Changes to a Minibinder for AAEL017487-PA

Target, AAEL017487-PA from Culicinae (possibly one domain of it): MKTYGPQRTKDSQQPLHVEGFEFPLTQEYDIERLEVAISDDAIRDQYIRYLAAKKPPKKDLVECFSQFFADSAMVNFNWNGFSNHRFPKKAMRSYGVFTYCMLKAWSAEGLTENLLQIKLKRTVEKINNRRNVQHSKRRRKARLLNAEKNK
Starting minibinder, 90 residues: SKEEKKKKYLEELINILAQIAKDFIKDMKEIKEATKKAKKALKKAKSKEEKKEAEEELEFAKKSKQKAVILFVEDVLYFTKQYLKKIAAV

The predicted pose of the binder on its target:
Amino acid sequence: MKTYGPQRTKDSQQPLHVEGFEFPLTQEYDIERLEVAISDDAIRDQYIRYLAAKKPPKKDLVECFSQFFADSAMVNFNWNGFSNHRFPKKAMRSYGVFTYCMLKAWSAEGLTENLLQIKLKRTVEKINNRRNVQHSKRRRKARLLNAEKNK
Amino acid sequence: SKEEKKKKYLEELINILAQIAKDFIKDMKEIKEATKKAKKALKKAKSKEEKKEAEEELEFAKKSKQKAVILFVEDVLYFTKQYLKKIAAV
């Protein structure tokens, strides 16, 4: 009779997941649902474990944030919640999804509250830059379609 | 001791500022690469639409640089101020 080594059988290496959620979250209401759901210790621990398992060691959070939250989910967020225009932003610093849980998941890698703030602010900057590029491409496409229609 | 506590805060500030600088350098490198790509596309552009797209990419890289500089300055000032307050309170 052959026994497996210390590694589990091949079919026991399923990805970790968080009950009721599929990552990346693509919609803002999924973030709101997750923020409510992590009031439950079991869901919170699943999410913290998921964060810890899915972020490659040594990978910059700014580079892997989109594995957890798509740009589409983050449109109305920034770190402080400040906005100079008619559409308010939601403050990431007020969400345990982005603060308590990420600190718990990555403190062993040396993540601190101060470093998390730095990384999340830069993440929002890069999301906004990508969005502006996409808006420009959509406007160009619309102009080309309009020009063809008027031929 | 007070002196040991002040030294700890200074060491923490230095580490934070070093990370801020590393992130800024990485952002500048990425912006430089995006600028180079956009300039190459502008050189190769054969139509007015291709030229306009390349010019828009250059403008976005310029805006990205401005935002990265602002964030860098804001982070440096914020954390320096916070740690000077901590040191003064020792």

No binding has been measured here: the structures and the outcomes alike are computer predictions.

1. Problem: The starting design is the current lead. How would binding to the target shift if the binder took on Lys52→Gln + Glu56→Tyr, both in its second helix?
Solution: It would probably weaken, and the current lead stays. In the lead, the binder's Glu56 forms a salt bridge with the target's Arg143 and a hydrogen bond to its Ser136. Lys52 lies along Arg143 despite the like charge. The mutant has no reliably predicted placement, so its new contacts are unknown. Tyrosine has no negative charge to offer Arg143, which may explain the loss, but the two changes come together and the blame can't be divided.

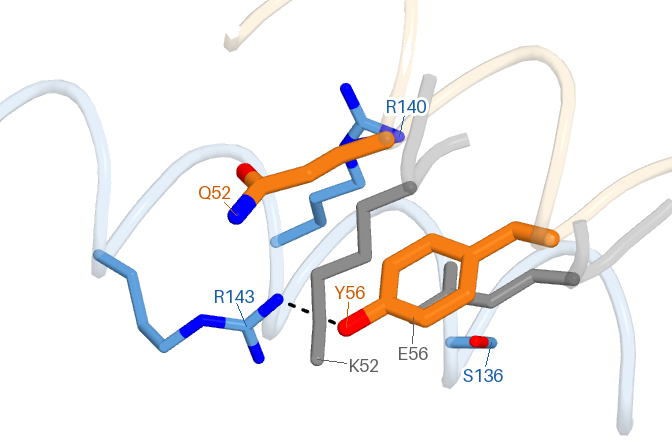
Close-up of Lys52→Gln and Glu56→Tyr, with the old side chains gray, the new ones orange and the target's Ser136, Arg140 and Arg143 blue. Here and below, any dashes link polar atoms that lie close in one sampled model; the discussion ignores those that don't recur across predictions.

2. Problem: Does Lys65→Ser + Phe79→Asp, again in the second helix, bring about stronger binding than that of the current lead?
Solution: No, binding is predicted to weaken greatly, and the lead is unchanged. Phe79 of the binder rests against the target's Asn114, Gln117 and Ile118, while Lys65 has no lasting contact with the target. The model can't settle on a pose for the mutant. Suspicion falls on position 79, where a charged aspartate probably makes a poor partner for the oily Ile118, though no separate test of the two changes confirms it.

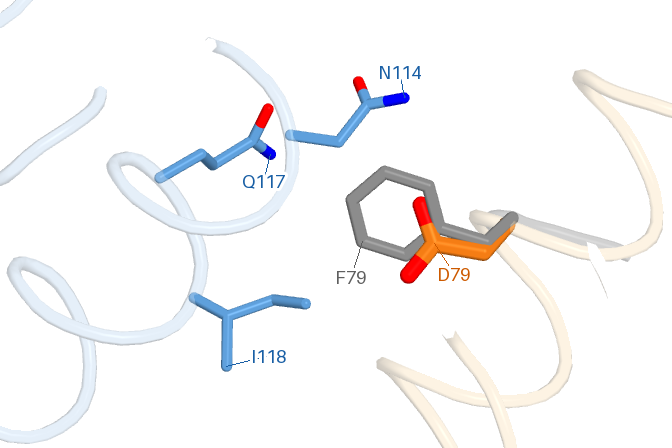
Close-up of Phe79→Asp, laid onto the earlier design's pose, with the target's Asn114, Gln117 and Ile118.

3. Problem: Does Glu30→Met + Phe79→Tyr, one change in each helix, confer improved recognition of the target?
Solution: No, recognition is predicted to worsen greatly, so the current lead carries on. Glu30, in the first helix, pairs with the target's Lys126, although the target's acidic Glu63 is also near. Phe79 covers Asn114, Gln117 and Ile118. How the mutant would sit is unclear. Methionine can't form a salt bridge with Lys126, which is one likely cost. Tyrosine keeps the aromatic ring and adds a hydroxyl, and its share of the loss can't be told apart.

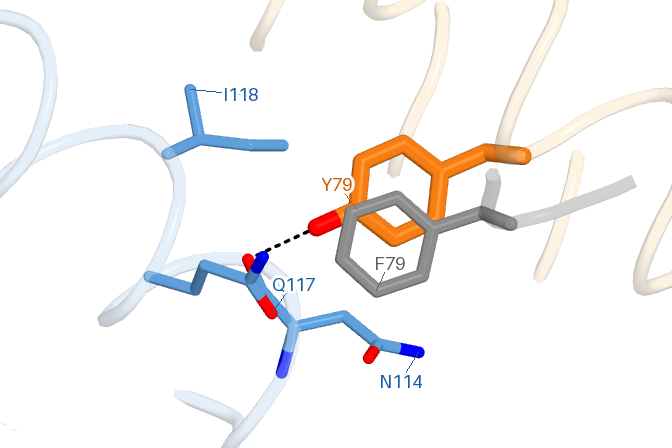
Close-up of Phe79→Tyr, with the target's Asn114, Gln117 and Ile118.

4. Problem: Any binding penalty from Phe24→Tyr + Ala68→Asp, the first change in helix one and the second in helix two?
Solution: Yes, a penalty is predicted, and the lead holds its place. Phe24 only grazes the target's Arg122. Ala68 matters through its backbone, which hydrogen-bonds to the target's Glu125. The mutant's contacts can't be read with any confidence. An aspartate at position 68 would bring a negative charge close to the equally negative Glu125, a plausible source of trouble, but the part played by Tyr24 remains open.

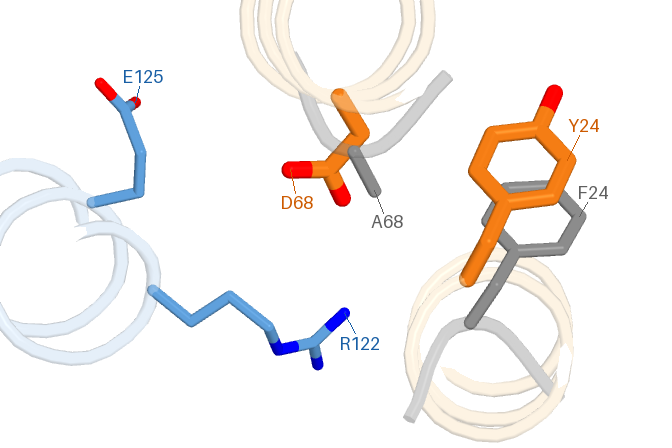
Close-up of Phe24→Tyr and Ala68→Asp, with the target's Arg122 and Glu125.

5. Problem: Assess whether the Lys26→Leu + Glu49→Lys mutant is likely to gain or lose affinity for the target. Position 26 is in the first helix and position 49 near the start of the second.
Solution: It is likely to lose affinity, by a wide margin, and the current lead remains. Lys26 of the binder forms salt bridges with the target's Asp60 and Glu63, which an uncharged leucine can't do. Glu49 lies against the target's Leu144. No dependable pose emerges for the mutant. Losing the charge pairing at position 26 may hurt, but this pair alone doesn't show which change matters more.

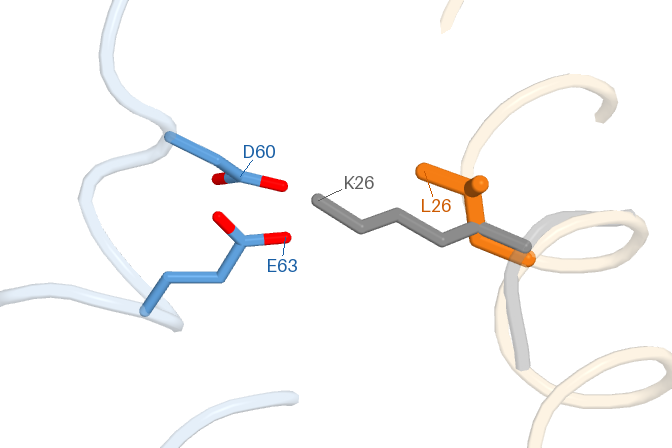
Close-up of Lys26→Leu, laid onto the earlier design's pose, with the target's Asp60 and Glu63.

6. Problem: How would binding to the target shift if the binder took on Glu49→Lys alone?
Solution: It would probably weaken, and strongly, so the lead stays as it is. With Lys26 left in place, the loss belongs to position 49. This change is therefore enough by itself to spoil the predicted binding, whatever Leu26 adds in the previous mutant. Glu49 touches the target's Leu144, in a stretch that also holds Arg140 and Arg143. The mutant's own contacts are uncertain, but a positive lysine probably suits such a basic neighborhood badly.

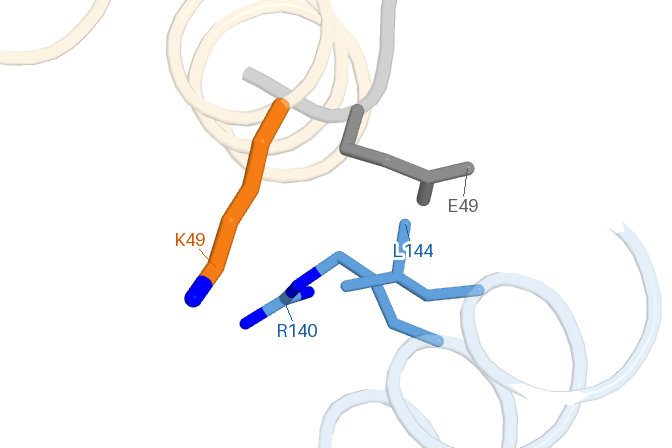
Close-up of Glu49→Lys, with the target's Arg140 and Leu144.

7. Problem: Does Glu56→Gly, in the second helix, bring about stronger binding than that of the current lead?
Solution: No, binding is predicted to weaken greatly, and the lead is kept. Only one residue changes, so the loss can be assigned to it. Glu56 holds the target's Arg143 by a salt bridge and Ser136 by a hydrogen bond. Glycine has no side chain to do either, and that is the likely reason for the fall. The model gives no trustworthy view of what replaces those contacts.

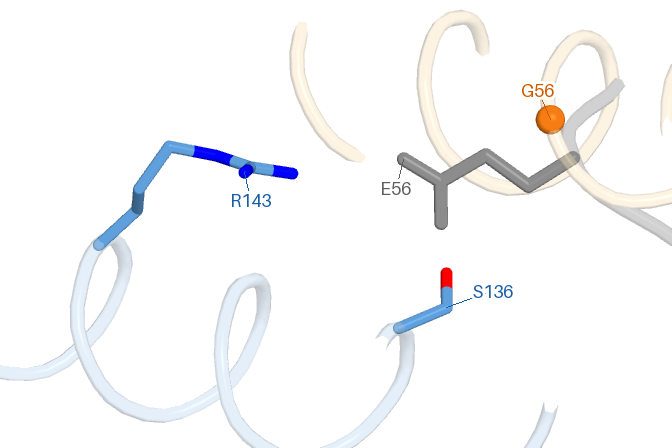
Close-up of Glu56→Gly, with the target's Ser136 and Arg143.

8. Problem: Does Phe60→Asn, one helical turn further along from position 56, confer improved recognition of the target?
Solution: Yes, recognition is predicted to improve greatly, and this mutant becomes the current lead. Phe60 of the binder leans on the target's Asn132 and Val133. Asn60 instead hydrogen-bonds to Ser136. Elsewhere, the binder's Glu49 picks up a salt bridge with Arg143. A small polar side chain probably fits the polar Ser136 better than a large aromatic ring does.

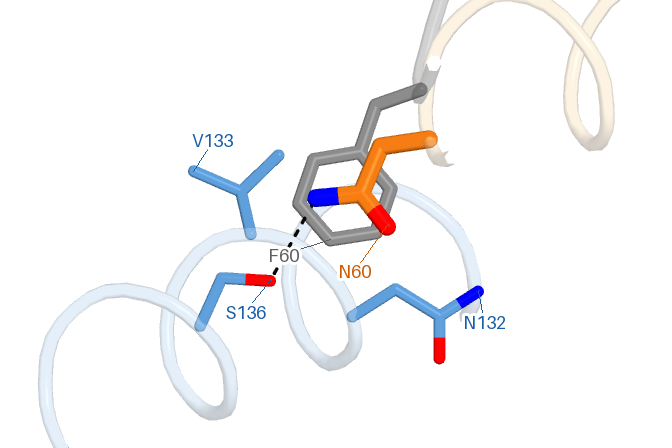
Close-up of Phe60→Asn, with the target's Asn132, Val133 and Ser136.

9. Problem: Any binding penalty from Ile20→Leu + Lys26→Asp, both in the first helix of the new lead?
Solution: Yes, a large penalty is predicted, and the Asn60 design remains the current lead. There, Ile20 sits against the target's Ile118, and Lys26 pairs with Glu63 while lying near the like-charged Arg122. The mutant's arrangement can't be predicted with confidence. Aspartate reverses the charge at position 26 and would probably be repelled by Glu63. Leucine is as oily as isoleucine but differently shaped, and its effect isn't isolated.

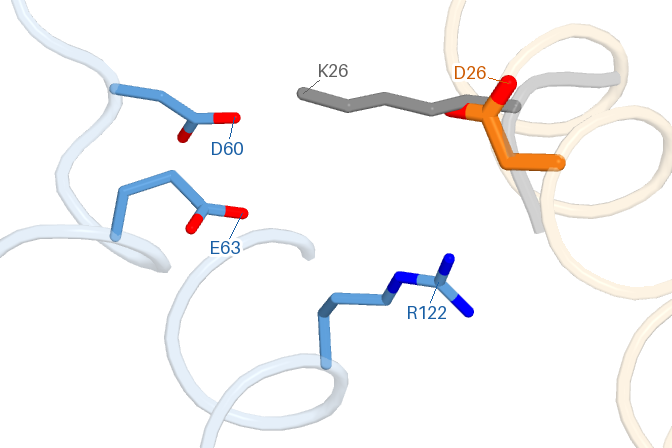
Close-up of Lys26→Asp, with the target's Asp60, Glu63 and Arg122.

10. Problem: Assess whether the Lys26→Leu + Tyr78→Trp mutant is likely to gain or lose affinity for the target. Position 78 is toward the end of the second helix.
Solution: It is likely to lose affinity, and the lead doesn't change. This time the new contacts are visible. Leu26 has no lasting contact with the target, so the salt bridge from Lys26 to Glu63 is gone. Trp78 lies against Gln117, which Tyr78 hardly reaches, while the binder's Gln19 gives up its contact with Lys119. The extra contact from tryptophan apparently doesn't make up for what is lost, though the two changes remain tied together.

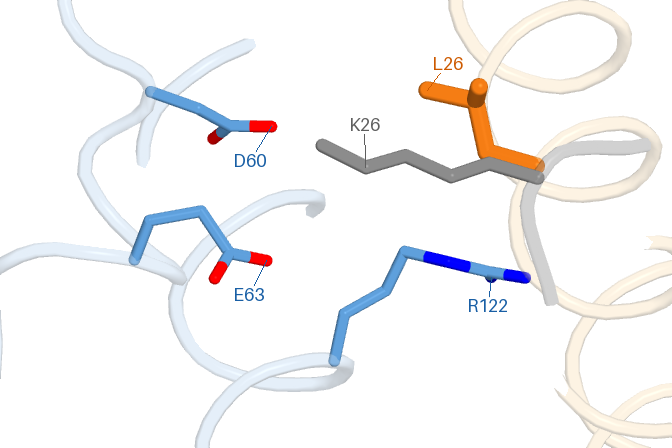
Close-up of Lys26→Leu, with the target's Asp60, Glu63 and Arg122.

11. Problem: How would binding to the target shift if the binder took on Glu56→Ile + Leu71→Ile, both in the second helix?
Solution: It would probably weaken greatly, leaving the current lead in place. Glu56 forms a salt bridge with the target's Arg143, and Leu71 lies along Lys121, Arg122 and Glu125. The mutant's pose is too uncertain to say what either isoleucine touches. Losing the negative charge at position 56 is a likely cause, in keeping with the earlier loss from Glu56→Gly alone. Whether Ile71 also does harm can't be seen here.

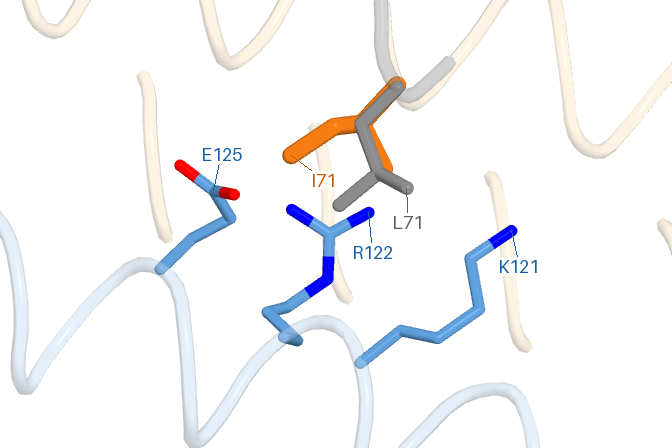
Close-up of Leu71→Ile, with the target's Lys121, Arg122 and Glu125.

12. Problem: Does Ile16→Leu + Tyr78→Gln, with position 16 in the first helix and position 78 in the second, bring about stronger binding than that of the current lead?
Solution: Yes, much stronger binding is predicted, and this mutant becomes the current lead. Leu16 keeps the contact that Ile16 has with the target's Asn114. The clearer difference is at position 78, where Tyr78 scarcely meets Gln117 but Gln78 hydrogen-bonds to both Gln117 and Lys121. A polar side chain probably suits these polar partners, though the gain belongs to the pair and can't be credited to either change alone.

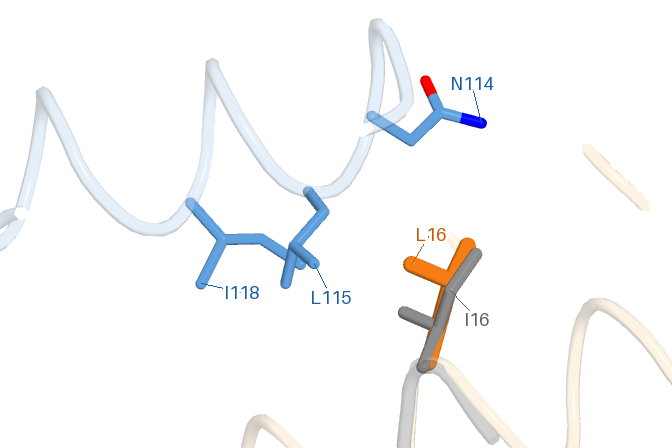
Close-up of Ile16→Leu, with the target's Asn114, Leu115 and Ile118.

13. Problem: Does Glu49→Ile + Phe79→Thr, at opposite ends of the second helix, confer improved recognition of the target?
Solution: No, recognition is predicted to worsen greatly, and the lead is retained. Ile49 still touches the target's Leu144 but loses Glu49's salt bridge with Arg143. Thr79 only just meets Ile118, where Phe79 covers both Asn114 and Ile118. Two gains appear elsewhere: the binder's Leu16 reaches Leu115, and its Glu57 pairs with Arg140. They seem not to offset the lost charge pairing and the lost aromatic surface, whose separate costs are unknown.

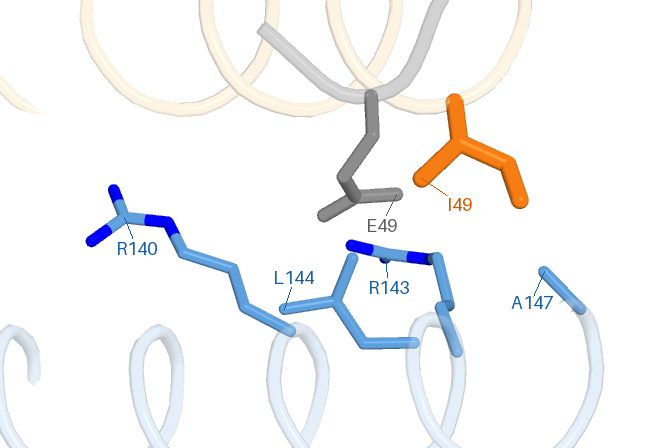
Close-up of Glu49→Ile, with the target's Arg140, Arg143, Leu144 and Ala147.

14. Problem: Any binding penalty from Leu16→Gly + Lys52→Glu, one change in each helix?
Solution: Yes, a large penalty is predicted, and the current lead stands. Gly16 loses the contact with the target's Asn114. Glu52 might look attractive beside Arg143, yet it has no steady contact with the target at all. The binder's Ile20 also comes away from Ile118, and both Glu49 and Glu56 lose their salt bridges with Arg143. Glu56 turns to Ser136 and Arg140 instead, and Asp75 meets Ile118. Glycine's missing side chain probably contributes, but the changes aren't tested apart.

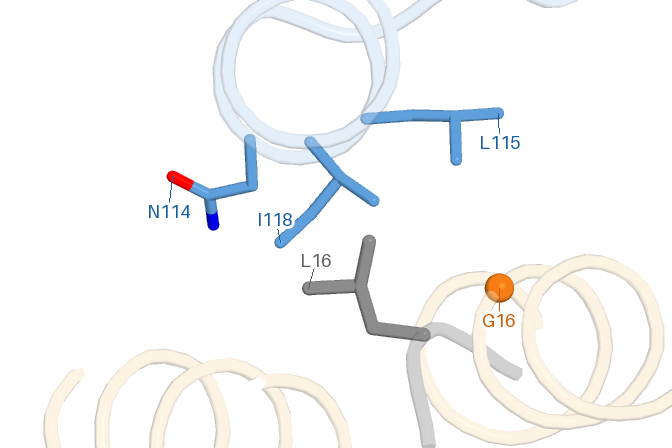
Close-up of Leu16→Gly, with the target's Asn114, Leu115 and Ile118.

15. Problem: Assess whether the Ser64→Gln mutant is likely to gain or lose affinity for the target. Position 64 is in the second helix, one turn beyond position 60.
Solution: Likely neither; affinity is predicted to hold, and the current lead is carried forward unchanged. Ser64 hydrogen-bonds to the target's Asn129. Gln64 rests against the same residue without that hydrogen bond. One kind of contact replaces another, which may be why the prediction hardly moves.

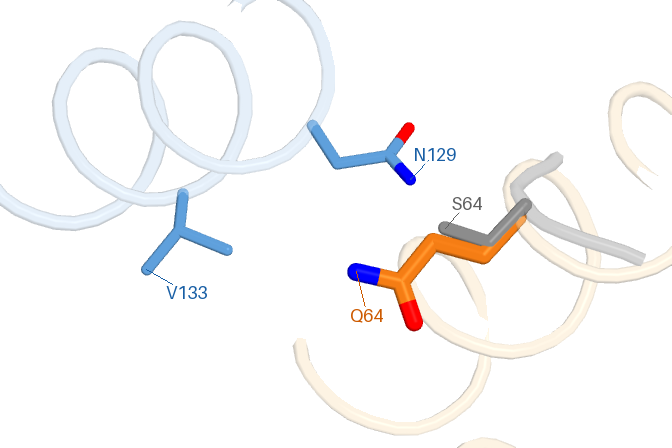
Close-up of Ser64→Gln, with the target's Asn129 and Val133.

16. Problem: How would binding to the target shift if the binder took on Ser64→Phe + Asp75→Leu, both in the second helix?
Solution: It would probably strengthen, and this mutant becomes the current lead. Phe64 lies against the target's Asn129, giving up the hydrogen bond from Ser64. Leu75 gives up Asp75's salt bridge with Lys121 and settles against Ile118 instead. An oily leucine probably suits the oily Ile118, which could outweigh the lost charge pairing. Still, the gain comes from the two changes together, and neither is shown to produce it alone.

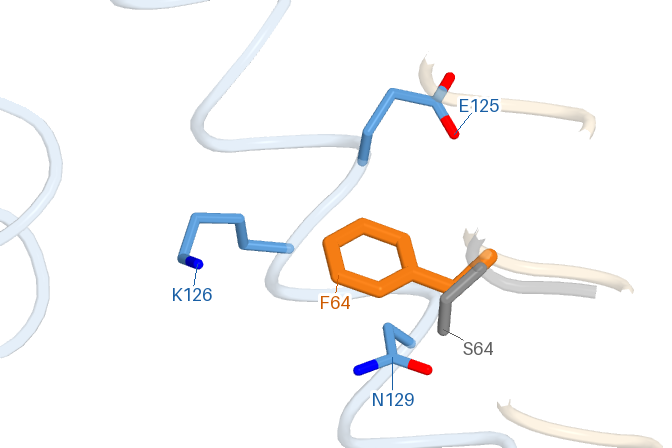
Close-up of Ser64→Phe, with the target's Glu125, Lys126 and Asn129.

17. Problem: Does Glu53→Ile + Phe64→Met, both in the second helix, bring about stronger binding than that of the current lead?
Solution: No; predicted binding matches the lead, which is kept. Ile53 still lies along the target's Arg140 but can't form the salt bridge that Glu53 makes. Met64 keeps Phe64's contact with Asn129. Meanwhile the binder's Glu56 and Glu57 both form salt bridges with Arg140. These neighbors may cover for the charge lost at position 53, which would fit the unchanged prediction.

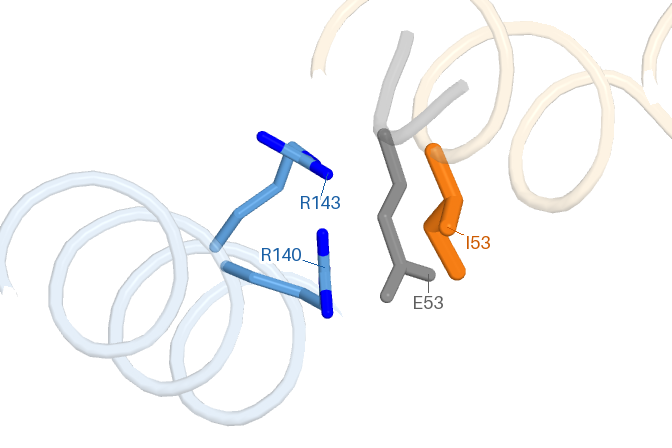
Close-up of Glu53→Ile, with the target's Arg140 and Arg143.

The best design overall is the mutant with Phe64 and Leu75. Relative to the starting design it carries Ile16→Leu, Phe60→Asn, Ser64→Phe, Asp75→Leu and Tyr78→Gln, and its predicted binding is far stronger.

Final design: SKEEKKKKYLEELINLLAQIAKDFIKDMKEIKEATKKAKKALKKAKSKEEKKEAEEELENAKKFKQKAVILFVELVLQFTKQYLKKIAAV

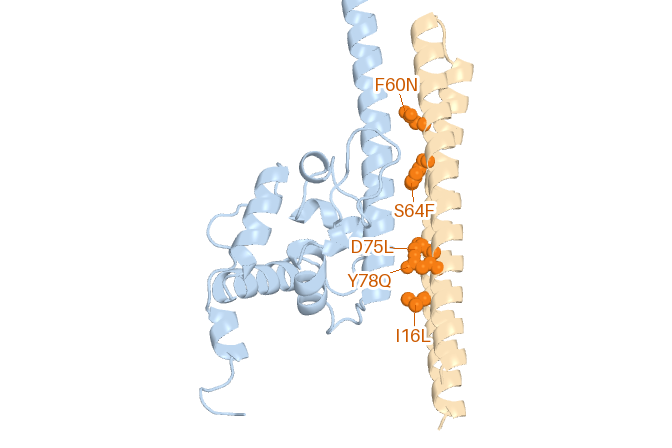
The whole final complex, with the target pale blue, the binder pale orange and the side chains that differ from the start shown as orange spheres.

What this target wants from a binder

The predictions favor a second helix that begins with negative charge. The target's Arg139, Arg140 and Arg143 form a basic patch, met by the binder's Glu49, Glu53 and Glu56. Keep glutamate at 56, since glycine alone is costly there and tyrosine and isoleucine appear only in weaker pairs. Avoid lysine at 49. Position 53 is more forgiving, perhaps because nearby glutamates can take over.

Further along that helix, a small polar asparagine at 60 suits Ser136, and a glutamine at 78 probably suits Gln117 and Lys121. Position 64 accepts several side chains against Asn129.

Around Asn114, Leu115 and Ile118, the predictions favor oily side chains: Leu16, Ile20, Leu75 and Phe79. Aspartate, tyrosine and threonine at 79 all appear in much weaker mutants, so phenylalanine looks best kept, though each came with a second change. Glycine at 16 carries the same warning and the same doubt.

On the first helix, Asp23, Asp27 and Glu30 face the target's basic Lys119, Arg122 and Lys126, while Lys26 answers its acidic Asp60. The two aspartates are never varied, so their value is inferred from contacts alone. Replacing Lys26 with leucine or aspartate goes with weaker predictions every time, always alongside another change. The safest reading is to match each charge on the target with its opposite, keep oily side chains for the oily patch, and avoid swapping one for the other.